The target is a blue (type 1) copper domain-containing protein from a Vulcanimicrobiota bacterium; proteins of this family are best known for carrying electrons.

Target sequence: MRKYLGALALLLTACTAGGIPSSSGGGGGGVTINISLSQFGPHSTPYGQSGGFSPSVTTVSVGTQLHFTNIDNFCCHTATLIPNATSFPSGSPFTQKATQPSGSTLSGGFSSGALQPNASSQTITADQPGTYLYGCYFHYGAPMRAAIVVQ

The binder is a nanobody, a single antibody domain that reaches its target mainly through three loops.

Starting binder sequence: QVQLVESGGGLVQAGDSLRLSCAASGRTSSLYVVAWFRQAPGKEREFVAAIFWRYGVGYYADSVRGRFTISKDNAKNTVNLRMNSLKSEDTAIYYCAAVDDDGGKFDLSPGYFDYWGQGTQVTVSS

Co-folded model of the target and the binder:
Amino acid sequence: MRKYLGALALLLTACTAGGIPSSSGGGGGGVTINISLSQFGPHSTPYGQSGGFSPSVTTVSVGTQLHFTNIDNFCCHTATLIPNATSFPSGSPFTQKATQPSGSTLSGGFSSGALQPNASSQTITADQPGTYLYGCYFHYGAPMRAAIVVQ
Amino acid sequence: QVQLVESGGGLVQAGDSLRLSCAASGRTSSLYVVAWFRQAPGKEREFVAAIFWRYGVGYYADSVRGRFTISKDNAKNTVNLRMNSLKSEDTAIYYCAAVDDDGGKFDLSPGYFDYWGQGTQVTVSS
């Protein structure tokens, strides 16, 4: 299999990638969540149908520093908190534009803003225990939404 | 201001391959997404695959991922759906649909799409 099998293998492993724990690739101990509408298809979670983010459910300890990176070759995606949600809403919960970065903690509310290809978000700190549901302002219903569990 | 014409439908046997084409004409520079939907008798129209017009990036329903490939031929202004390993449950009228860029938003709902072709029948016999 050639080097481009990695992209095809990612598509073939999309059926299994949602259950595979991944270590973060960041130096300095941070955790990166990758965003791709084209690579990360729908995946069932305890919170409903996830998609577009890898992992589908990210479990971290209090104090973990998180970054979101758009690995698609097109604009744009966001990671934007869905406030007060215990499961994924069936329709987009985003009533206001989330195209600008805002916030620095999970519990205080955040958005990465619109991430260009290969761009990373500001640092978002996993500041308090809990479950934080989030999604893409642009493509929520694709689906593009996922969960972070802080414990 | 965009017209879509499908072609390539037909009768095939299970396990066969088939290639659908969607020729786009008119004001195509404003397009954001071109998609294939399908509708079997007695069922709702369902999403099959989409391509982001400018970027050439494909996206697929789970039921067809790995079997179907969507691509764009820029020289012909066409979107192709190559359907491999066809099953009887793939039998449907296949529709090409498109939507203009409106703030970068995309949804899989048929109501999100402004332009539709007439459809082409695909029948998969056992």
């Amino acid at each position: 299999m050639r080097k481009y099998l990695g992209a095809l293998a990612l598509l073939l492993t999309a059926c299994t990638a949602g259950g595979i724990p991944s270590s973060s690739g960041g130096g300095g101990g941070g955790v990166t969540i990758n965003i791709s509408l084209s690579q990360f298809g729908p995946h069932s979670t305890p919170y409903g149908q996830s998609g577009g983010f890898s992992p589908s459910v990210t479990t971290v300890s209090v104090g973990t520093q998180l970054h979101f990176t758009n690995i698609d070759n097109f604009c744009c995606h966001t990671a934007t908190l869905i406030p007060n949600a215990t499961s994924f809403p069936s329709g987009s919960p985003f009533t206001q534009k989330a195209t600008q970065p805002s916030g620095s903690t999970l519990s205080g509310g955040f958005s990465s803003g619109a991430l260009q290809p290969n761009a990373s978000s500001q640092t978002i700190t996993a500041d308090q225990p809990g479950t934080y549901l989030y999604g893409c302002y642009f493509h929520y219903g694709a689906p593009m939404r996922a969960a972070i569990v802080v414990q | 201001q965009v017209q879509l014409v499908e072609s390539g439908g037909g009768l095939v046997q299970a396990g066969d391959s088939l290639r659908l084409s969607c020729a786009a004409s008119g004001r195509t520079s404003s397009l954001y997404v071109v998609a294939w939907f399908r509708q079997a008798p007695g069922k709702e129209r369902e999403f099959v695959a989409a391509i982001f017009w400018r970027y050439g990036v494909g996206y697929y329903a789970d039921s067809v991922r790995g079997r179907f490939t969507i691509s764009k031929d820029n020289a012909k202004n066409t979107v192709n759906l190559r359907m491999n390993s066809l099953k009887s449950e793939d039998t449907a009228i296949y529709y090409c649909a498109a939507v203009d860029d409106d703030g970068g938003k995309f949804d899989l709902s048929p109501g999100y799409f402004d332009y539709w072709g007439q459809g082409t029948q695909v029948t998969v016999s056992s």

Residues are numbered sequentially along each chain as shown. The site on the target is built from loops: Leu37 and Ser38, Gly41 and Pro42, Asn73 and Phe74, and the stretch from Tyr137 to Pro143. It is largely greasy, with His139 and exposed backbone offering polar partners. On the binder, Tyr32 in the first loop hydrogen-bonds to His139. From the second loop, Phe52, Tyr55, Val57 and Tyr59 cover Leu37 and Phe74. The third loop, residues 103 to 108, runs along Tyr137 to Ala142. Structures and binding outcomes alike are computed from models of the two proteins together, and nothing here is measured.

What happens with isoleucine in place of Gly103, in the binder's third loop?

Result: the design comes out behind the parent in the prediction, so Gly103 stays. In the parent, this glycine only grazes target Phe138. With isoleucine, the model gives no reliable placement, so no new contacts can be read. A likely reason is bulk, since glycine has no side chain and isoleucine needs room.

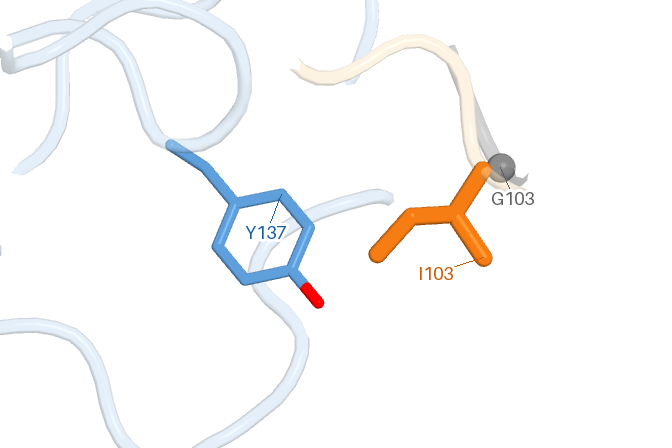
Isoleucine in place of Gly103 (orange) over the old glycine (gray), with target Tyr137 in blue. Dashes in these pictures mark polar contacts in a single prediction; the description keeps to bonds found in a majority of the models.

Can tryptophan in place of Lys105, two positions along the same loop, make more of the target's aromatic residues?

Result: it is a poorer predicted binder, and the lysine is kept. Lys105 lies against target Tyr137 and Phe138 in the parent. The tryptophan complex has no dependable modelled arrangement, so its contacts are unknown. Perhaps the large, rigid double ring is too big for this spot.

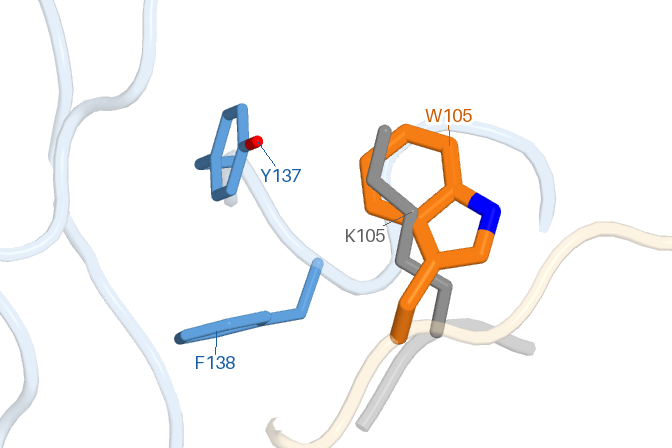
Tryptophan in place of Lys105, beside target Tyr137 and Phe138.

What do four replacements do together: leucine in place of Phe52, isoleucine in place of Val57, serine in place of Tyr59 and asparagine in place of Gly104?

Result: the set is predicted to bind less well than the parent, and none of it is carried forward. Before the change, Phe52 covers Leu37 and Phe74, Val57 touches Phe74, Tyr59 meets Leu37 and hydrogen-bonds through its side chain to the backbone of Ala142, and Gly104 uses its own backbone to hydrogen-bond to His139. The new complex is not modelled with confidence. Less greasy and aromatic surface may be part of the story, but the four effects cannot be separated.

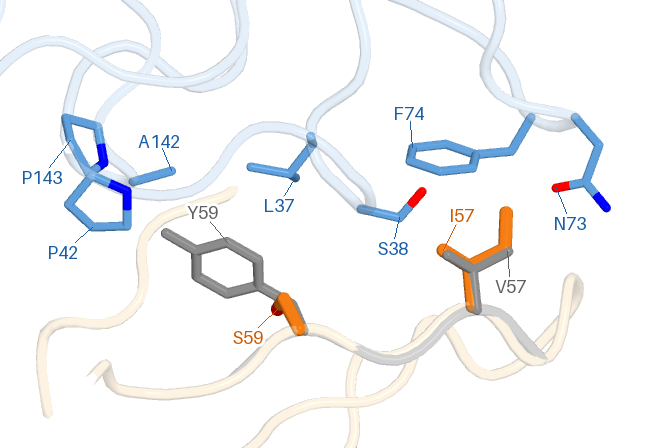
Isoleucine in place of Val57 and serine in place of Tyr59, laid onto the earlier design's pose, near target Leu37, Ser38, Pro42, Asn73, Phe74, Ala142 and Pro143.

How does the binder fare with valine in place of Tyr59 alone?

Result: this one comes out ahead in the prediction and becomes the new parent. Tyr59 gives up its contact with Leu37 and its hydrogen bond to the backbone of Ala142; Val59 rests on Ala142 instead. Elsewhere, Phe52 shifts from Phe74 to His139, Val57 gains Leu37, and Tyr55 gains a hydrogen bond to the backbone of Cys75, while Asp62 and Leu108 lose their contacts with Pro42 and Ala142. This mixed exchange doesn't clearly explain the gain; the smaller side chain may simply let the binder settle differently.

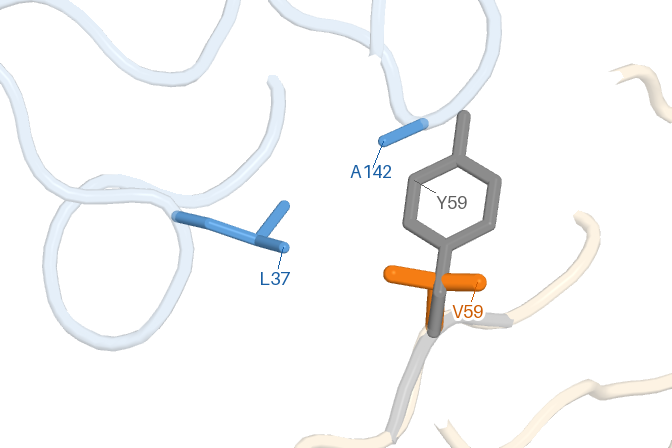
Valine in place of Tyr59, with the old binder laid onto the new pose, near target Leu37 and Ala142.

Would histidine in place of Phe52, a smaller and more polar ring, suit the second loop?

Result: the design falls far behind in the prediction, and Phe52 remains. In the parent, Phe52 presses on Leu37 and His139. The histidine version yields no trustworthy pose. Its polarity probably suits the greasy Leu37 side of this spot poorly.

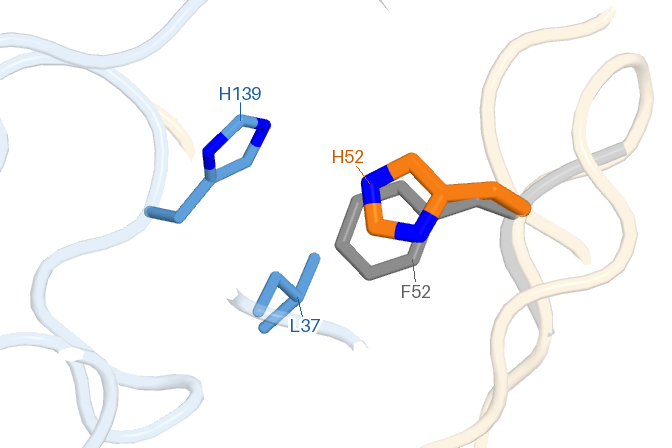
Histidine in place of Phe52, laid onto the earlier design's pose, near target Leu37 and His139.

Leucine and isoleucine are equally large and greasy, but branch differently. Does isoleucine in place of Leu108 matter?

Result: it is a much better predicted binder, and Ile108 joins Val59 in the parent. Leu108 touches Gly141; Ile108 forms a backbone-to-backbone hydrogen bond with Gly141 and also covers Ala142. Nearby, Gly104's backbone again hydrogen-bonds to His139, and Asp107 reaches Gly141. In exchange, Phe52 leaves His139, Tyr55 loses its bond to the Cys75 backbone, and Val57 leaves Leu37. Since size and greasiness barely change, side-chain shape is the likelier cause.

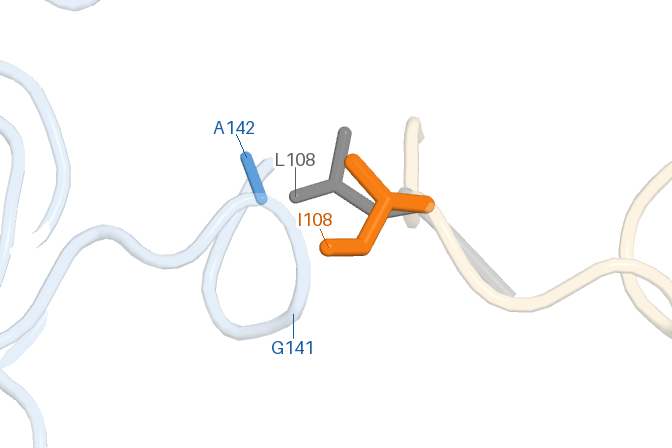
Isoleucine in place of Leu108, with the old binder laid onto the new pose, near target Gly141 and Ala142.

What does one extra hydroxyl do, with tyrosine in place of Phe106?

Result: the prediction hardly moves, and the parent keeps its phenylalanine. Both residues hold the backbone-to-backbone hydrogen bond with Phe138 and the contact with Ala142. Tyrosine also touches Leu37 and His139, yet these additions bring no visible benefit. The shared aromatic ring probably accounts for the similarity.

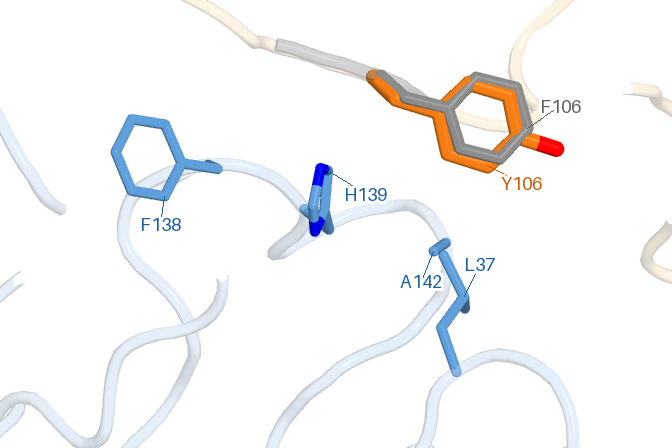
Tyrosine in place of Phe106, near target Leu37, Phe138, His139 and Ala142.

Does position 105 need its positive charge, or will isoleucine in place of Lys105 serve?

Result: the two are about level in the prediction, so the lysine stays for now. Lys105 lies against Tyr137, and Ile105 touches both Tyr137 and Phe138. The charge therefore seems unimportant here, as a greasy side chain can cover the same aromatic surface.

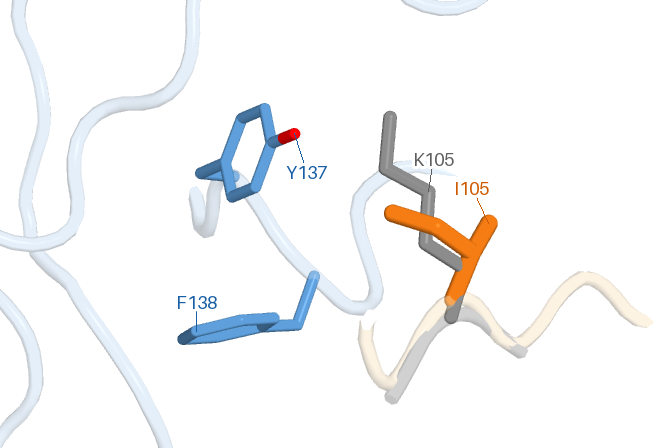
Isoleucine in place of Lys105, near target Tyr137 and Phe138.

Could a greasy side chain without a ring, isoleucine in place of Tyr55, cover target Phe74 as well?

Result: it is a poorer predicted binder, and Tyr55 is retained. Both side chains touch Phe74, so the contact list alone doesn't explain the drop. One plausible reading is that a flat aromatic ring suits Phe74 better than a branched chain.

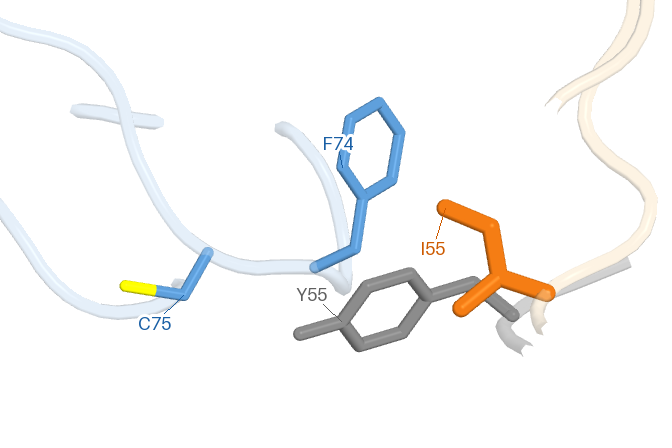
Isoleucine in place of Tyr55, near target Phe74 and Cys75.

What follows from tyrosine in place of Val59, arginine in place of Lys105, glutamate in place of Ile108 and glycine in place of Ser109, all at once?

Result: the group lands far behind the parent in the prediction and is dropped. In the parent, Val59 touches Leu37, Lys105 touches Tyr137, Ile108 holds Gly141 and covers Ala142, and Ser109 has no steady contact with the target. No contacts can be trusted in the new model. A charged glutamate replacing greasy Ile108 is a reasonable suspect, but nothing here isolates it.

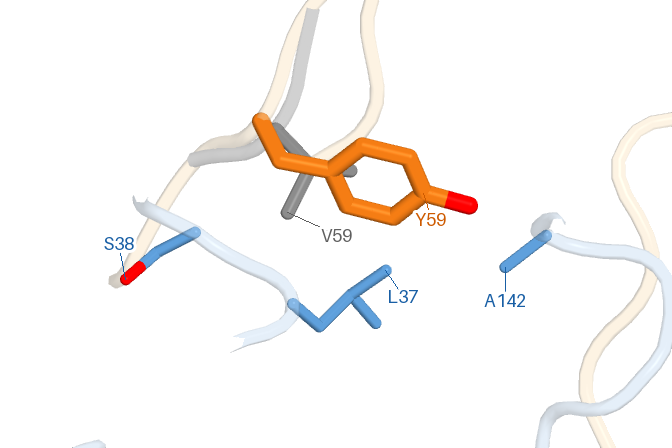
Tyrosine in place of Val59, laid onto the earlier design's pose, near target Leu37, Ser38 and Ala142.

Is the greasy side chain at position 57 needed, or can serine stand in place of Val57?

Result: there is next to no predicted difference, and the parent is left unchanged. Val57 touches Phe74. Ser57 does too, and adds a hydrogen bond to Asn73. That polar contact may make up for the lost greasy surface.

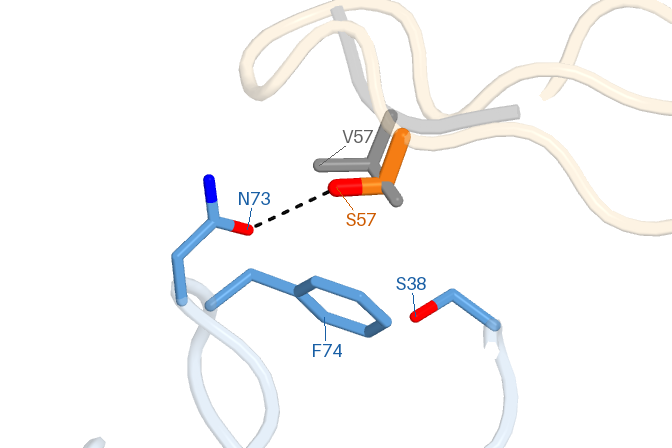
Serine in place of Val57, near target Ser38, Asn73 and Phe74.

How much rests on the first loop, if valine takes the place of Tyr32?

Result: the design drops far behind in the prediction, so Tyr32 stays. Tyr32 hydrogen-bonds to His139, whereas Val32 has no steady contact with the target. Lys105 picks up Phe138, which doesn't compensate. Valine cannot make a side-chain hydrogen bond, and that missing link is the likely cause.

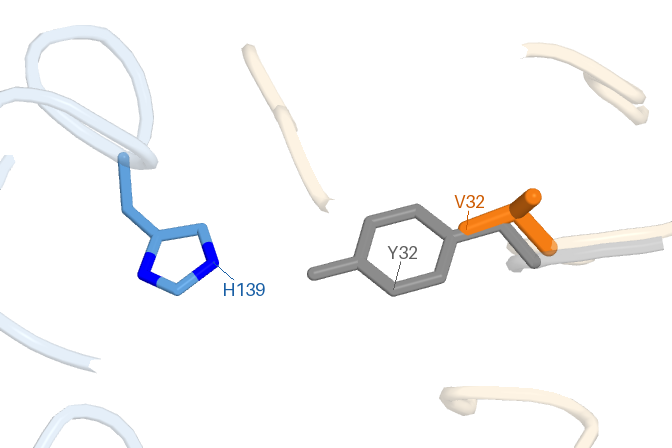
Valine in place of Tyr32, near target His139.

What if histidine replaces Phe52, leucine replaces Tyr55, leucine replaces Gly103 and serine replaces Gly104 together?

Result: this is a far poorer predicted binder, and all four are set aside. The parent has Phe52 on Leu37 and Phe74, Tyr55 on Phe74, Gly103 just brushing Phe138, and Gly104's backbone bonded to His139. The model offers no firm pose for the new set. Histidine at 52 also does badly alone, in an earlier parent, so it may contribute, but the shares of blame remain unknown.

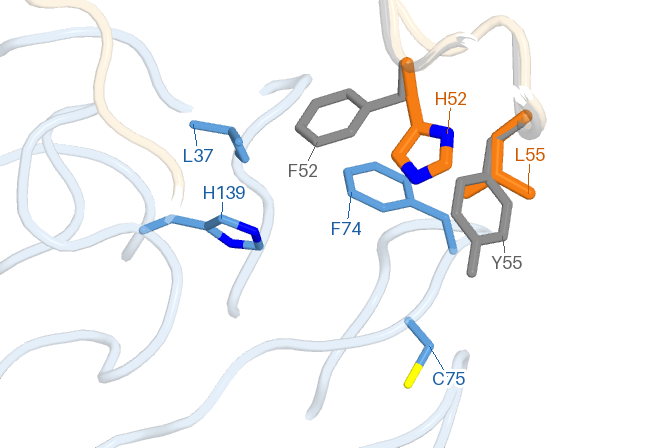
Histidine in place of Phe52 and leucine in place of Tyr55, laid onto the earlier design's pose, near target Leu37, Phe74, Cys75 and His139.

And arginine in place of Phe52, phenylalanine in place of Tyr55, aspartate in place of Gly58 and tyrosine in place of Gly103?

Result: again the prediction is far worse, and the parent stands. Phe52 and Tyr55 start from the contacts just described, Gly58 lies at the edge of Ser38, and Gly103 at the edge of Phe138. What replaces those contacts is uncertain. Charge at 52 and bulk at 103 both look unfavorable, though the group doesn't show which matters more.

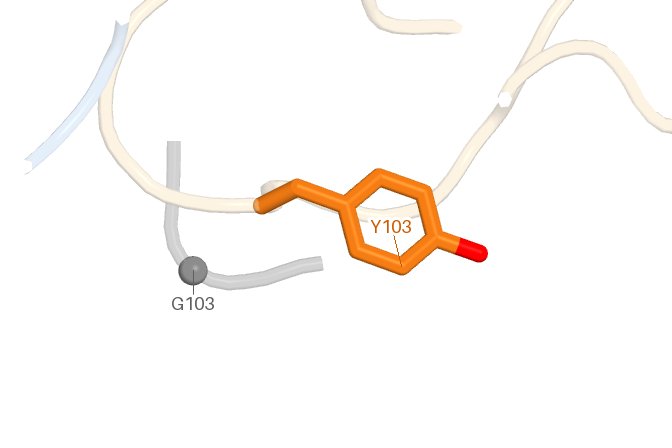
Tyrosine in place of Gly103, laid onto the earlier design's pose, with no target residue close enough to be drawn.

Is tyrosine in place of Phe52, keeping the ring and adding a hydroxyl, a gentler change?

Result: the design comes out far behind in the prediction, and Phe52 is kept. Tyr52 still touches Leu37 and Phe74. Elsewhere, the backbone bond between Ile108 and Gly141 disappears and Phe106 trades Ala142 for His139, while Lys105 gains Phe138. The added polar group probably fits this greasy spot poorly.

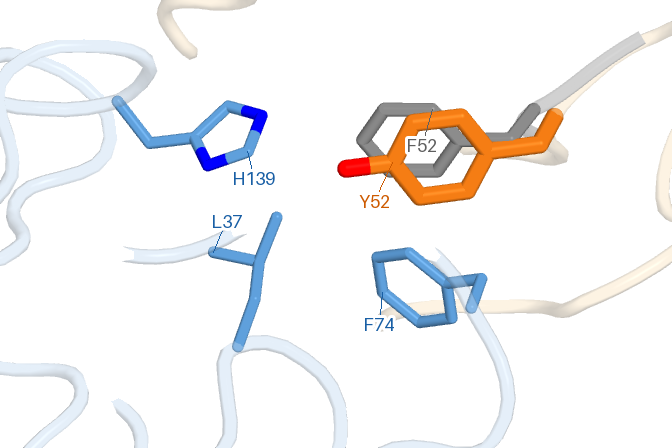
Tyrosine in place of Phe52, near target Leu37, Phe74 and His139.

What comes of histidine in place of Tyr55, tyrosine in place of Val59, glutamate in place of Gly104 and isoleucine in place of Lys105, made together?

Result: the combination comes out ahead in the prediction, and all four replacements enter the parent. His55 keeps the contact with Phe74. Tyr59 touches Leu37 and Ala142 and regains its side-chain hydrogen bond to the backbone of Ala142. Glu104 lies on Phe138, in place of Gly104's backbone bond to His139, and Ile105 covers Tyr137 and Phe138. The fuller contacts at 59 and 105 may help, but the gain belongs to the set.

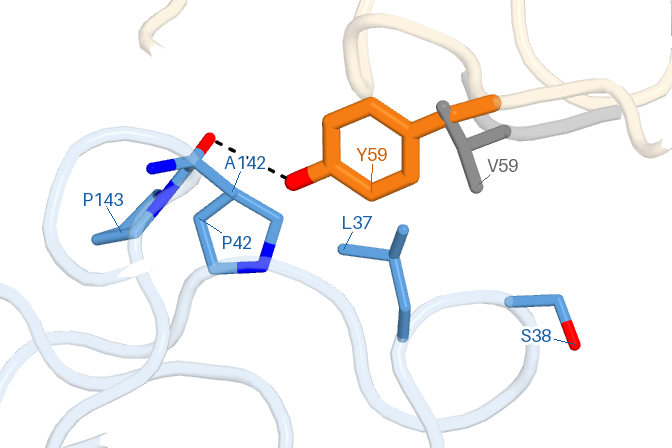
Tyrosine in place of Val59, near target Leu37, Ser38, Pro42, Ala142 and Pro143.

This is the best design overall, predicted to be far better than the starting binder. It carries His55, Glu104, Ile105 and Ile108, with Tyr59 back as it began.

Final binder sequence: QVQLVESGGGLVQAGDSLRLSCAASGRTSSLYVVAWFRQAPGKEREFVAAIFWRHGVGYYADSVRGRFTISKDNAKNTVNLRMNSLKSEDTAIYYCAAVDDDGEIFDISPGYFDYWGQGTQVTVSS

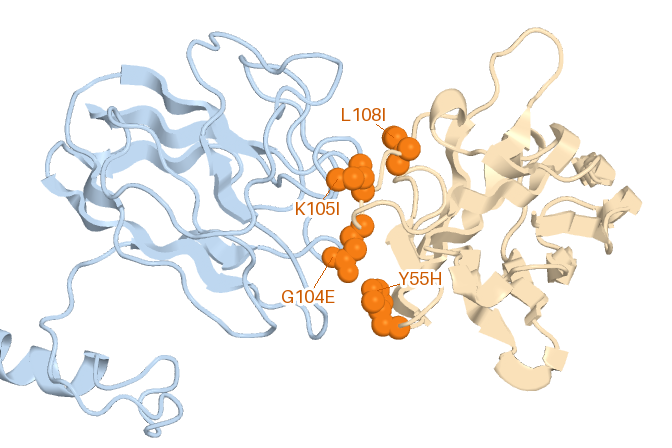
The whole final complex, target pale blue and binder pale orange, with the side chains that differ from the start as orange spheres.

What does this target want from a binder? The predictions favor Tyr32 for its hydrogen bond to His139, and Phe52 as a purely greasy ring beside Leu37; tyrosine or histidine there is costly even alone. At 55, facing Phe74, they favor tyrosine or, within the final set, histidine over isoleucine. Position 57 accepts valine or serine. Position 59 is less settled: valine helps in one parent, and tyrosine returns in a successful group.

In the third loop, Gly103 is best left small. Position 104 takes glutamate in the final combination, though its own effect is untested. Against Tyr137 and Phe138, position 105 takes lysine or isoleucine about equally, while tryptophan does worse. Phenylalanine and tyrosine are near equals at 106. Isoleucine at 108, beside Gly141 and Ala142, brings the clearest single gain. The things to avoid are polar groups at 52, loss of the hydrogen bond at 32, and bulk at 103.